The target is a thiol-disulfide isomerase/thioredoxin from Tibeticola, and the sequence used may represent one domain of the protein. Its binding site is a largely helical surface with adjoining loops, where nonpolar side chains lie among polar and charged ones. The binder is a 63-residue miniprotein with two helices.

Target sequence: MAAAPTPADPPGLDGARLRPWPQARSLAPLELPTLDGRTMTWAAFRGRLLLLNFWATWCPPCRAEMPTLAALPQVLGEDRVAVLAVNFRESARTVRAYLARSGVDVAVAFDSTGGFTQAMGVQAFPTTILIDRQGRPLWLIEGEVDWSQPKVLRWIEAL

Starting binder sequence: SLEEEFKKFKKEFLKKQAKYFDEMEKSGGFTEEAEKLEIEFLYFYKEYSKLMIRYLREVVKND

A model of the two together, with the target as the first chain:
Amino acid sequence: MAAAPTPADPPGLDGARLRPWPQARSLAPLELPTLDGRTMTWAAFRGRLLLLNFWATWCPPCRAEMPTLAALPQVLGEDRVAVLAVNFRESARTVRAYLARSGVDVAVAFDSTGGFTQAMGVQAFPTTILIDRQGRPLWLIEGEVDWSQPKVLRWIEAL
Amino acid sequence: SLEEEFKKFKKEFLKKQAKYFDEMEKSGGFTEEAEKLEIEFLYFYKEYSKLMIRYLREVVKND
């Protein structure tokens, strides 16, 4: 009989620190503006695994991982995996300039006050929170991840 | 192999990215040096992204 593996066992993430989401911590409400002027909410991601990434343009490890993170929906299916890059306290003008200069194509929401980042318990950049298809937080990952590693890709696919 | 090609290109991309952003930080903005590095960097980013997606799709397909 085949076991139903969920959540999948995590791989080693080298320099990043991976922890289960703390059971006592609830997700903060998501109500953040996006580049296109809409308000992003949790409802946009129901049915998909969400990689919720916290970053800033001045963060070198954020810059290094972003291309590998941005590739995941194209590789695994946009109907199965979503990425949202939550920008920490930078203007839309700053972020648009960065995206143009870096070439990165990723969905961005703006945490202009830093209040959402703080409420989610994020203390360092980059930080990625994995949220399941039902909106339940699974994993908290602090530090740069190379999301293009086959072991990481297989792990994400299995979640 | 596609894996070897991808790993080699990734290493080059990360060097180019680091050099490009280091130059931006040193100059405080646009310089002629930063502009030259930007053109080169964006070419490598585009090629890196194409190669990464091809490679990762093969990884998924072969699982």

All structures, and every gain, loss or lack of change in affinity described here, are estimates from computation, not measurements. Each variant is made from the working design, the best design so far, and compared with it. Substitutions are always in the binder.

## Variant 1: positions 25 and 42

Changing glutamate 25 to tryptophan and leucine 42 to tryptophan sharply decreases predicted affinity. In the starting design, Glu25 of the first helix forms a salt bridge with target Arg63, and Leu42 of the second rests against target Ser102. The variant cannot be placed reliably on the target, so its contacts are unknown. Tryptophan removes the charge at position 25, and two large rings may be hard to accommodate. The starting design is kept.

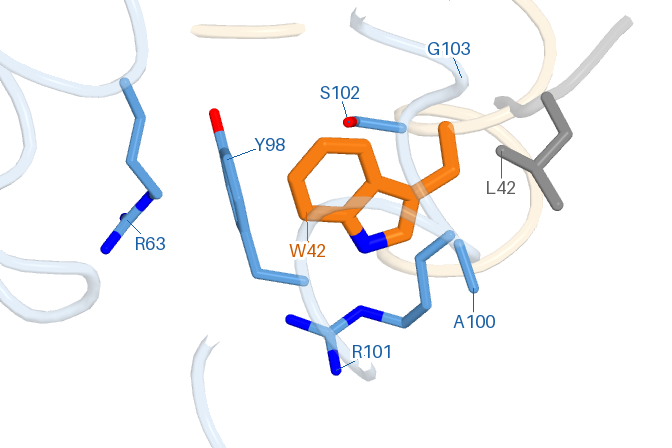
Leucine 42 to tryptophan near target Arg101, Ser102 and Gly103, with the old side chain gray, the new one orange and target residues blue. Each close-up shows one of several predicted models, with close polar atoms joined by dashes; the description keeps to bonds found in a majority of the models.

## Variant 2: positions 56 and 60

Leucine 56 to alanine, combined with valine 60 to isoleucine, is predicted to impair binding severely. Both positions lie in the second helix, where Leu56 contacts target Val75, Ser148 and Leu153, and Val60 also meets Leu153. No dependable bound structure emerges. Alanine plausibly leaves this mostly nonpolar patch underfilled, although the isoleucine may contribute too. Neither substitution is retained.

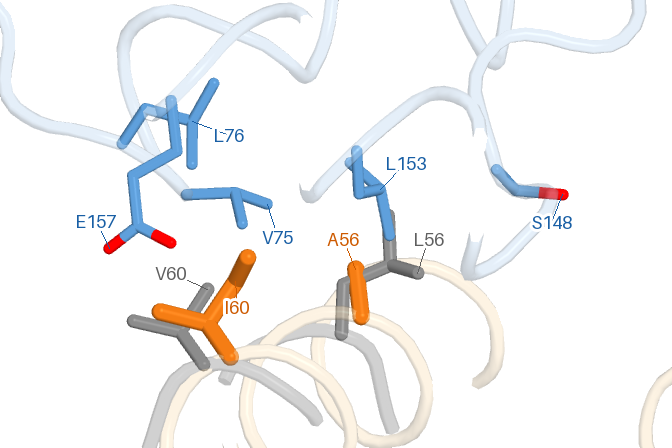
Leucine 56 to alanine and valine 60 to isoleucine, with target Val75, Leu76, Ser148 and Leu153.

## Variant 3: positions 13, 45 and 56

With phenylalanine 13 to proline, tyrosine 45 to phenylalanine and leucine 56 to methionine, predicted affinity decreases steeply. Position 13 loses its contact with target Pro67, and proline is likely to distort the first helix. Phe45 still lies against target Pro67, Gly103 and Val104, but lacks the hydroxyl for a hydrogen bond to the Gly103 backbone.

Met56 keeps the leucine's partners and adds target Ala71, while binder Met52 loses Ala71 and Ser148. Binder Gln17 also loses its hydrogen bond to the target Arg63 backbone. The damage cannot be assigned to one substitution, and the variant is set aside.

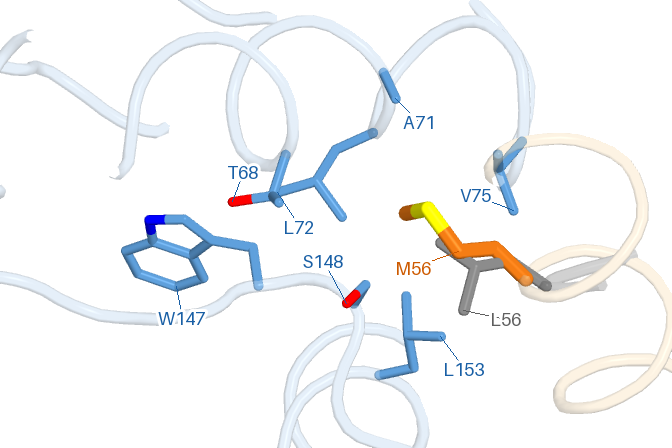
Leucine 56 to methionine among target Ala71, Val75, Ser148 and Leu153.

## Variant 4: positions 25 and 60

Predicted affinity increases when glutamate 25 to aspartate is paired with valine 60 to leucine. Where Val60 reached only target Leu153, the longer leucine also reaches Val75 and Leu76. The shorter Asp25 gives up the salt bridge and only grazes target Arg63. Elsewhere, binder Lys10 gains a hydrogen bond to target Ser148, and binder Arg57 loses contact with Val75.

Fuller nonpolar packing is the likeliest source of the gain, and the salt bridge appears dispensable in this combination. The variant becomes the working design.

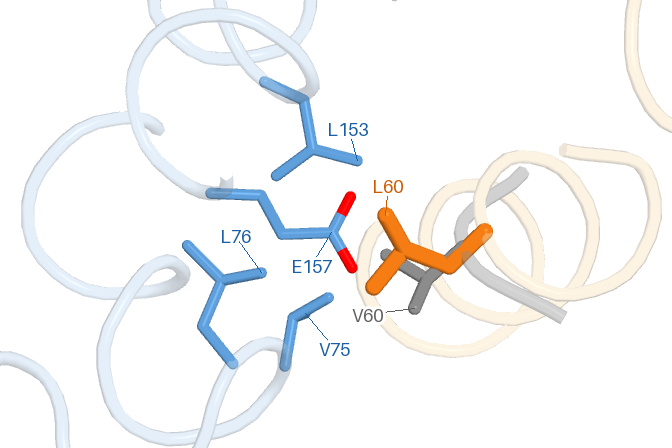
Valine 60 to leucine beside target Val75, Leu76 and Leu153.

## Variant 5: positions 17, 49 and 57

Glutamine 17 to arginine, serine 49 to phenylalanine and arginine 57 to lysine together leave predicted affinity essentially unchanged. Ser49 had no persistent contact, whereas Phe49 lies across target Ala70, Ala71 and Gln74. Position 17 moves its backbone-directed hydrogen bond from target Arg63 to Ala64. Lys57 touches target Val75 but drops the arginine's hydrogen bond to the Gln74 backbone.

Binder Phe13 and Tyr48 also lose target Pro67, and binder Leu14 loses Ala64. Gains and losses may cancel, and the working design stays as it is.

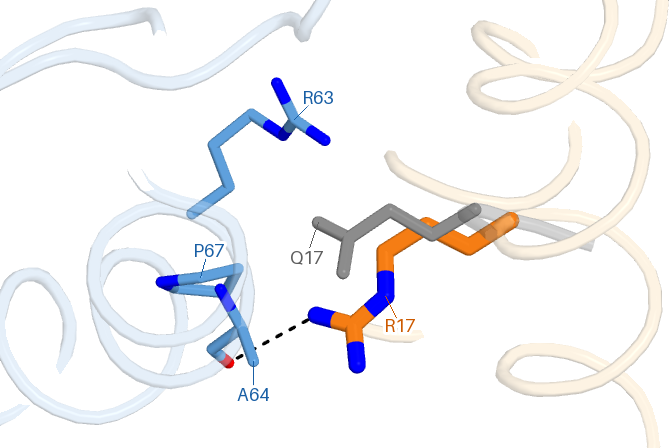
Glutamine 17 to arginine near target Arg63, Ala64 and Pro67.

## Variant 6: positions 56 and 59

A large decrease in predicted affinity follows leucine 56 to phenylalanine and valine 59 to proline. Leu56 had fitted against target Val75, Ser148 and Leu153, and Val59 against Pro150 and Leu153. The variant's position on the target is uncertain. Proline cannot donate a helical backbone hydrogen bond and may disturb the end of the second helix, while phenylalanine may fit the leucine's space poorly. Both are rejected.

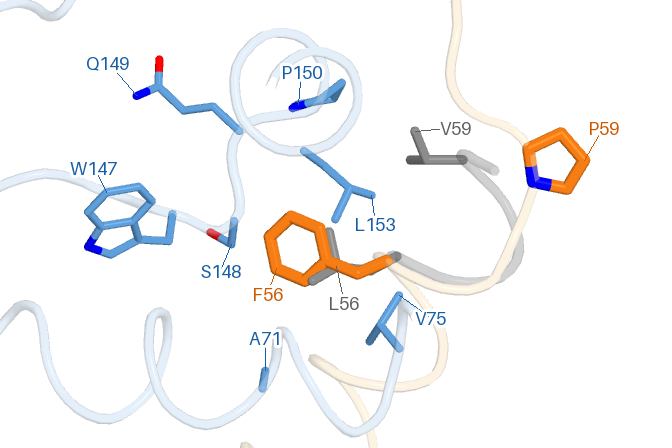
Leucine 56 to phenylalanine and valine 59 to proline, overlaid on the earlier design's pose near target Val75, Ser148, Pro150 and Leu153.

## Variant 7: positions 12, 38 and 63

The combination of glutamate 12 to tyrosine, glutamate 38 to glutamine and aspartate 63 to asparagine is predicted to improve binding. At the binder's C-terminus, Asp63 formed a salt bridge with target Arg154 but sat close to the like-charged Glu157. Neutral Asn63 hydrogen-bonds to Arg154 instead, which probably preserves a useful interaction while relieving repulsion.

Gln38 settles against target Arg101, which the glutamate only brushed. Position 12 has no lasting target contact before or after. Their separate contributions are unknown, and all three substitutions enter the working design.

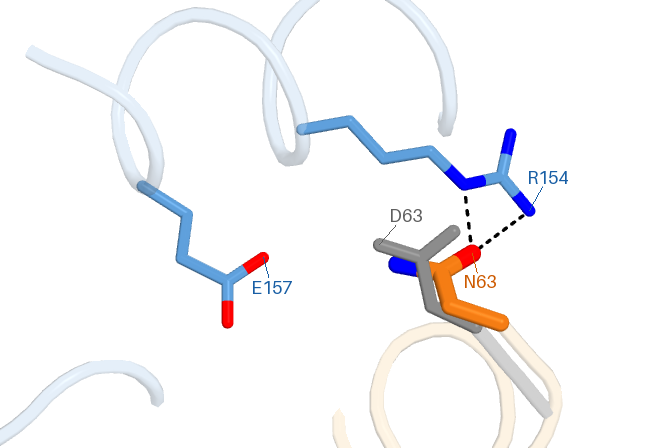
Aspartate 63 to asparagine next to target Arg154 and Glu157.

## Variant 8: positions 38 and 52

Glutamine 38 to aspartate with methionine 52 to arginine greatly decreases predicted affinity. Met52 occupies the middle of the interface, touching target Pro67, Thr68, Ala71 and Ser148, and Gln38 lies against target Arg101. The variant yields no credible binding arrangement. Arginine would bring a charge among uncharged residues, a probable cost, and the short aspartate may not reproduce the glutamine's contact. The working design is unchanged.

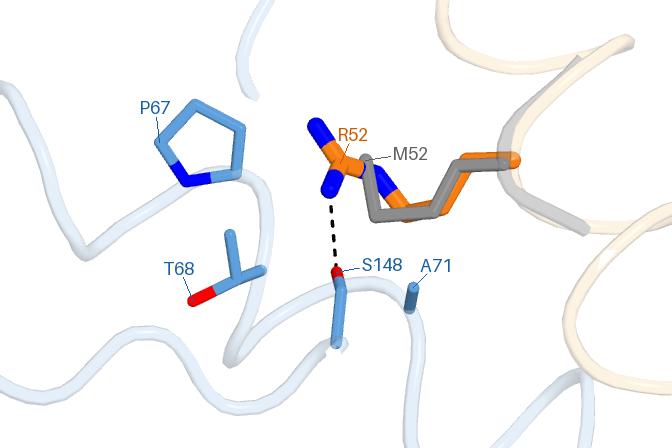
Methionine 52 to arginine, with target Pro67, Thr68, Ala71 and Ser148.

## Variant 9: positions 13, 20 and 24

Three substitutions in the first helix, phenylalanine 13 to valine, tyrosine 20 to aspartate and methionine 24 to tyrosine, are predicted to impair binding strongly. Tyr20 had leaned on target Arg101 and hydrogen-bonded to its backbone. Asp20 does neither, despite its complementary charge, which suggests that reach matters more here.

Tyr24 makes fuller contact with Arg101 than the methionine did, but Val13 loses a marginal contact with target Pro67, and binder Phe21 loses Ser102. None of the three is carried forward.

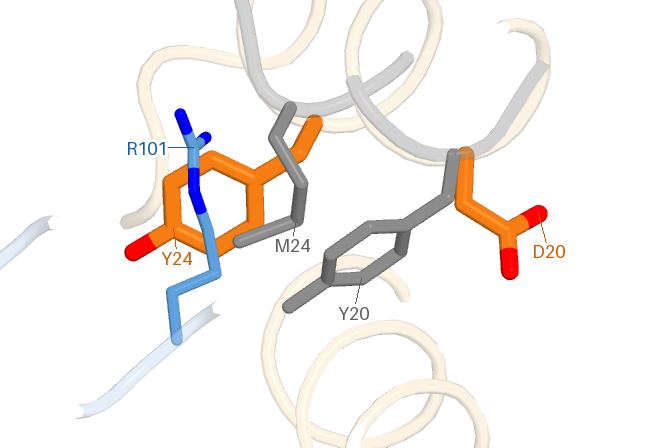
Methionine 24 to tyrosine and tyrosine 20 to aspartate around target Arg101.

## Variant 10: positions 13, 21 and 56

For phenylalanine 13 to valine, phenylalanine 21 to tyrosine and leucine 56 to isoleucine, predicted affinity decreases markedly. Phe21 had nestled against target Arg63, Tyr98 and Ser102, while Phe13 only skimmed Pro67. The modelled complex is too uncertain to supply new contacts. An added hydroxyl may be unwelcome at position 21, and isoleucine, branching nearer the backbone, may not match the fit of Leu56 against target Val75 and Leu153. The variant is discarded.

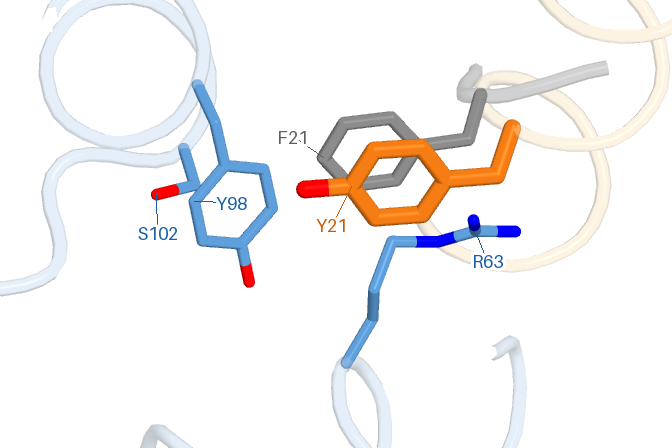
Phenylalanine 21 to tyrosine beside target Arg63, Tyr98 and Ser102.

## Variant 11: positions 41, 52 and 56

Introducing phenylalanine 41 to asparagine, methionine 52 to valine and leucine 56 to alanine is predicted to impair binding substantially. Asn41 trades the ring's contact with target Ser102 for a hydrogen bond to its backbone. Val52 retains only target Thr68, losing Pro67, Ala71 and Ser148, and Ala56 keeps Val75 and Leu153 but loses Ser148.

Binder Leu42 and Tyr55 gain contacts, while binder Phe21 and Leu60 lose some. The smaller side chains probably leave the core of the interface loosely filled, and the working design is retained.

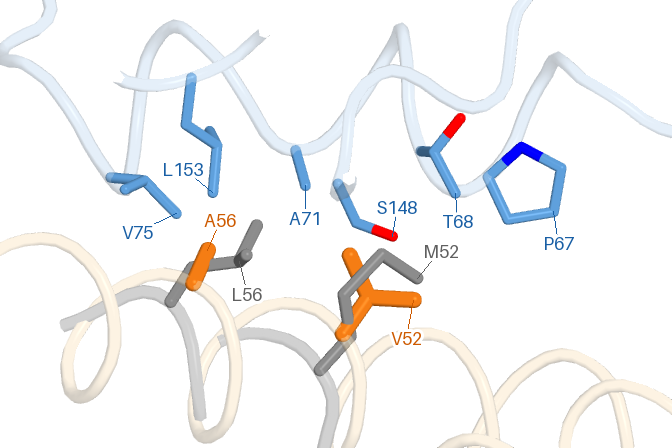
Methionine 52 to valine and leucine 56 to alanine facing target Pro67, Thr68, Ala71, Val75, Ser148 and Leu153.

## Variant 12: positions 14 and 21

Leucine 14 to phenylalanine and phenylalanine 21 to leucine bring a large decrease in predicted affinity. Although bigger, Phe14 has only a tenuous contact with target Ala64, which the leucine met directly. Leu21 keeps target Arg63 and Tyr98 but no longer reaches Ser102. Binder Gln17, Gln38 and Tyr48 lose packing against target Arg63, Arg101 and Pro67, respectively, suggesting that the binder sits less snugly overall. The pair is not adopted.

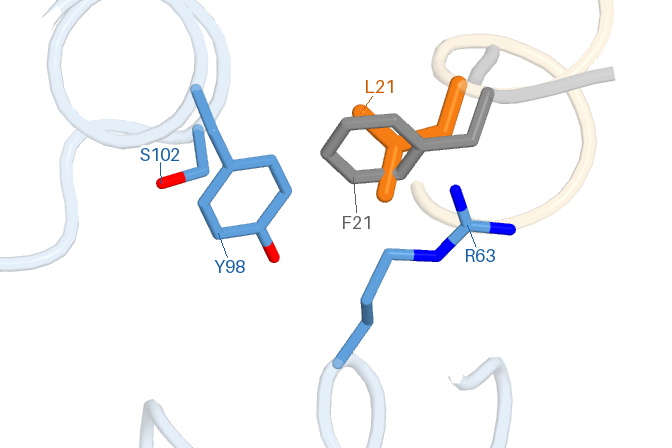
Phenylalanine 21 to leucine, with target Arg63, Tyr98 and Ser102.

## Variant 13: positions 59 and 60

When valine 59 to phenylalanine accompanies leucine 60 to proline, predicted affinity decreases sharply. The original pair covers target Pro150, Leu153, Val75 and Leu76, and the variant has no well-defined bound position. Proline probably both disrupts the end of the helix and forfeits the leucine's reach, so the phenylalanine cannot be judged separately. Val59 and Leu60 stay.

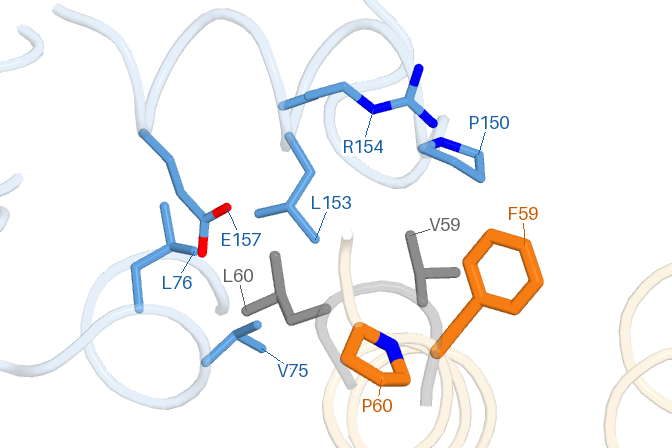
Leucine 60 to proline and valine 59 to phenylalanine near target Val75, Leu76, Pro150 and Leu153.

## Variant 14: positions 13 and 53

Predicted affinity holds about level with phenylalanine 13 to tyrosine and isoleucine 53 to threonine. Either aromatic residue at position 13 is only marginally in contact with target Pro67. Thr53 loosens the contact that isoleucine made with target Gln74 and Val75. Threonine keeps the same branching near the backbone, and this position seems to tolerate some loss of nonpolar surface. With no clear gain, the working design stands.

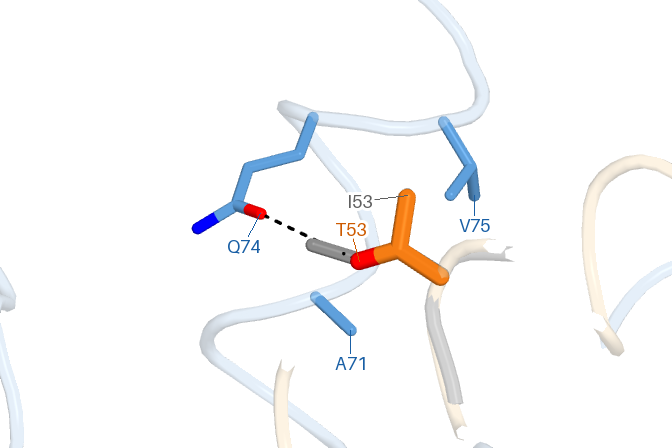
Isoleucine 53 to threonine beside target Ala71, Gln74 and Val75.

## Variant 15: positions 42 and 55

Leucine 42 to isoleucine plus tyrosine 55 to tryptophan has no appreciable effect on predicted affinity. Leu42 lay loosely along target Ala100 to Gly103, and Ile42 makes a firmer contact with Ser102. Tyr55 skirted target Ser148 and Pro150, and Trp55 rests against Pro150. The contacts do not explain why closer packing brings no benefit. Neither substitution is kept.

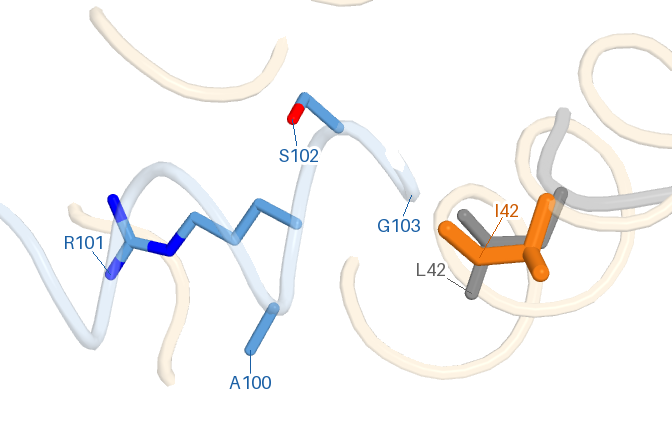
Leucine 42 to isoleucine along target Ala100, Arg101, Ser102 and Gly103.

## Variant 16: positions 52 and 53

Methionine 52 to asparagine, together with isoleucine 53 to leucine, is predicted to impair binding heavily. No trustworthy complex is obtained, so it is unclear what becomes of the contacts of Met52 with target Pro67, Thr68, Ala71 and Ser148, or of Ile53 with Gln74 and Val75. Since position 53 tolerated threonine, the short, polar Asn52 is the likelier cause. The working design carries on unaltered.

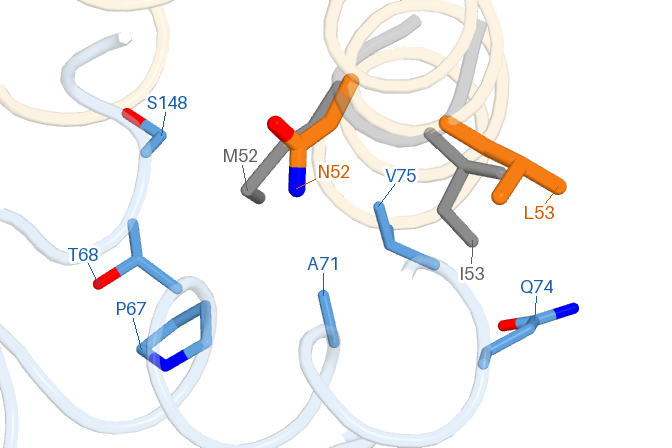
Methionine 52 to asparagine and isoleucine 53 to leucine, with target Pro67, Thr68, Ala71, Gln74, Val75 and Ser148.

## Variant 17: positions 16 and 49

Lysine 16 to glutamate with serine 49 to phenylalanine increases predicted affinity. Position 16 makes no sustained target contact in either form. Phe49 covers target Ala70, Ala71 and Gln74, which the serine left unengaged, and the small alanines plausibly leave room for its ring. Binder Ile53 gains target Ala71, Leu42 gains Ser102, and Arg57 exchanges its hydrogen bond to the Gln74 backbone for contact with Val75.

Phe49 made the same contacts in variant 5, where its companion substitutions may have masked a benefit, although an indirect contribution from Glu16 cannot be excluded. Both substitutions are carried forward.

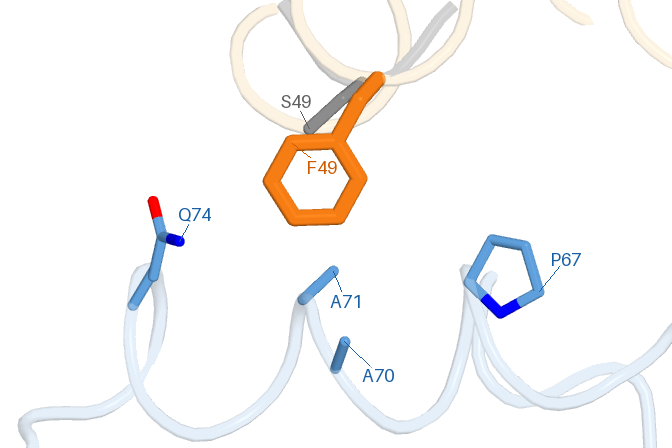
Serine 49 to phenylalanine against target Ala70, Ala71 and Gln74.

## The final design and the target's preferences

Variant 17 is the best design overall, with a confidently modelled interface and a large increase in predicted affinity over the start. It carries Tyr12, Glu16, Asp25, Gln38, Phe49, Leu60 and Asn63.

Final binder sequence: SLEEEFKKFKKYFLKEQAKYFDEMDKSGGFTEEAEKLQIEFLYFYKEYFKLMIRYLREVLKNN

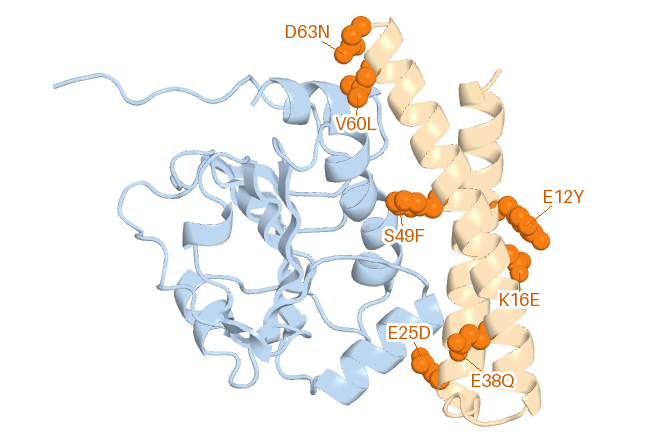
The whole final complex, with the target pale blue, the binder pale orange and side chains that differ from the start as orange spheres.

The predictions favor a continuous nonpolar face on the binder's second helix, though every inference rests on substitutions made in groups. That face has a long, flexible Met52 against target Pro67, Thr68, Ala71 and Ser148, and Leu56, Val59 and Leu60 over the patch formed by target Val75, Leu76, Pro150 and Leu153. Aromatic side chains extend the surface, with binder Phe49 over target Ala70 and Ala71, Tyr45 by Pro67, Phe21 by Tyr98 and Ser102, and Tyr20 along Arg101.

Around this core, the modelled interface favors neutral amides: binder Gln17 at target Arg63, Gln38 at Arg101, and Asn63 hydrogen-bonded to both Arg154 and Glu157. Binder Lys10 keeps its salt bridge to target Asp146, whereas the salt bridge from position 25 appears optional.

The predictions argue against prolines in the helices, short or charged residues at binder position 52, and an acidic side chain close to target Glu157. Every variant that replaces binder Leu56 or Phe21 has much lower predicted affinity, even with similar side chains, so both are best preserved.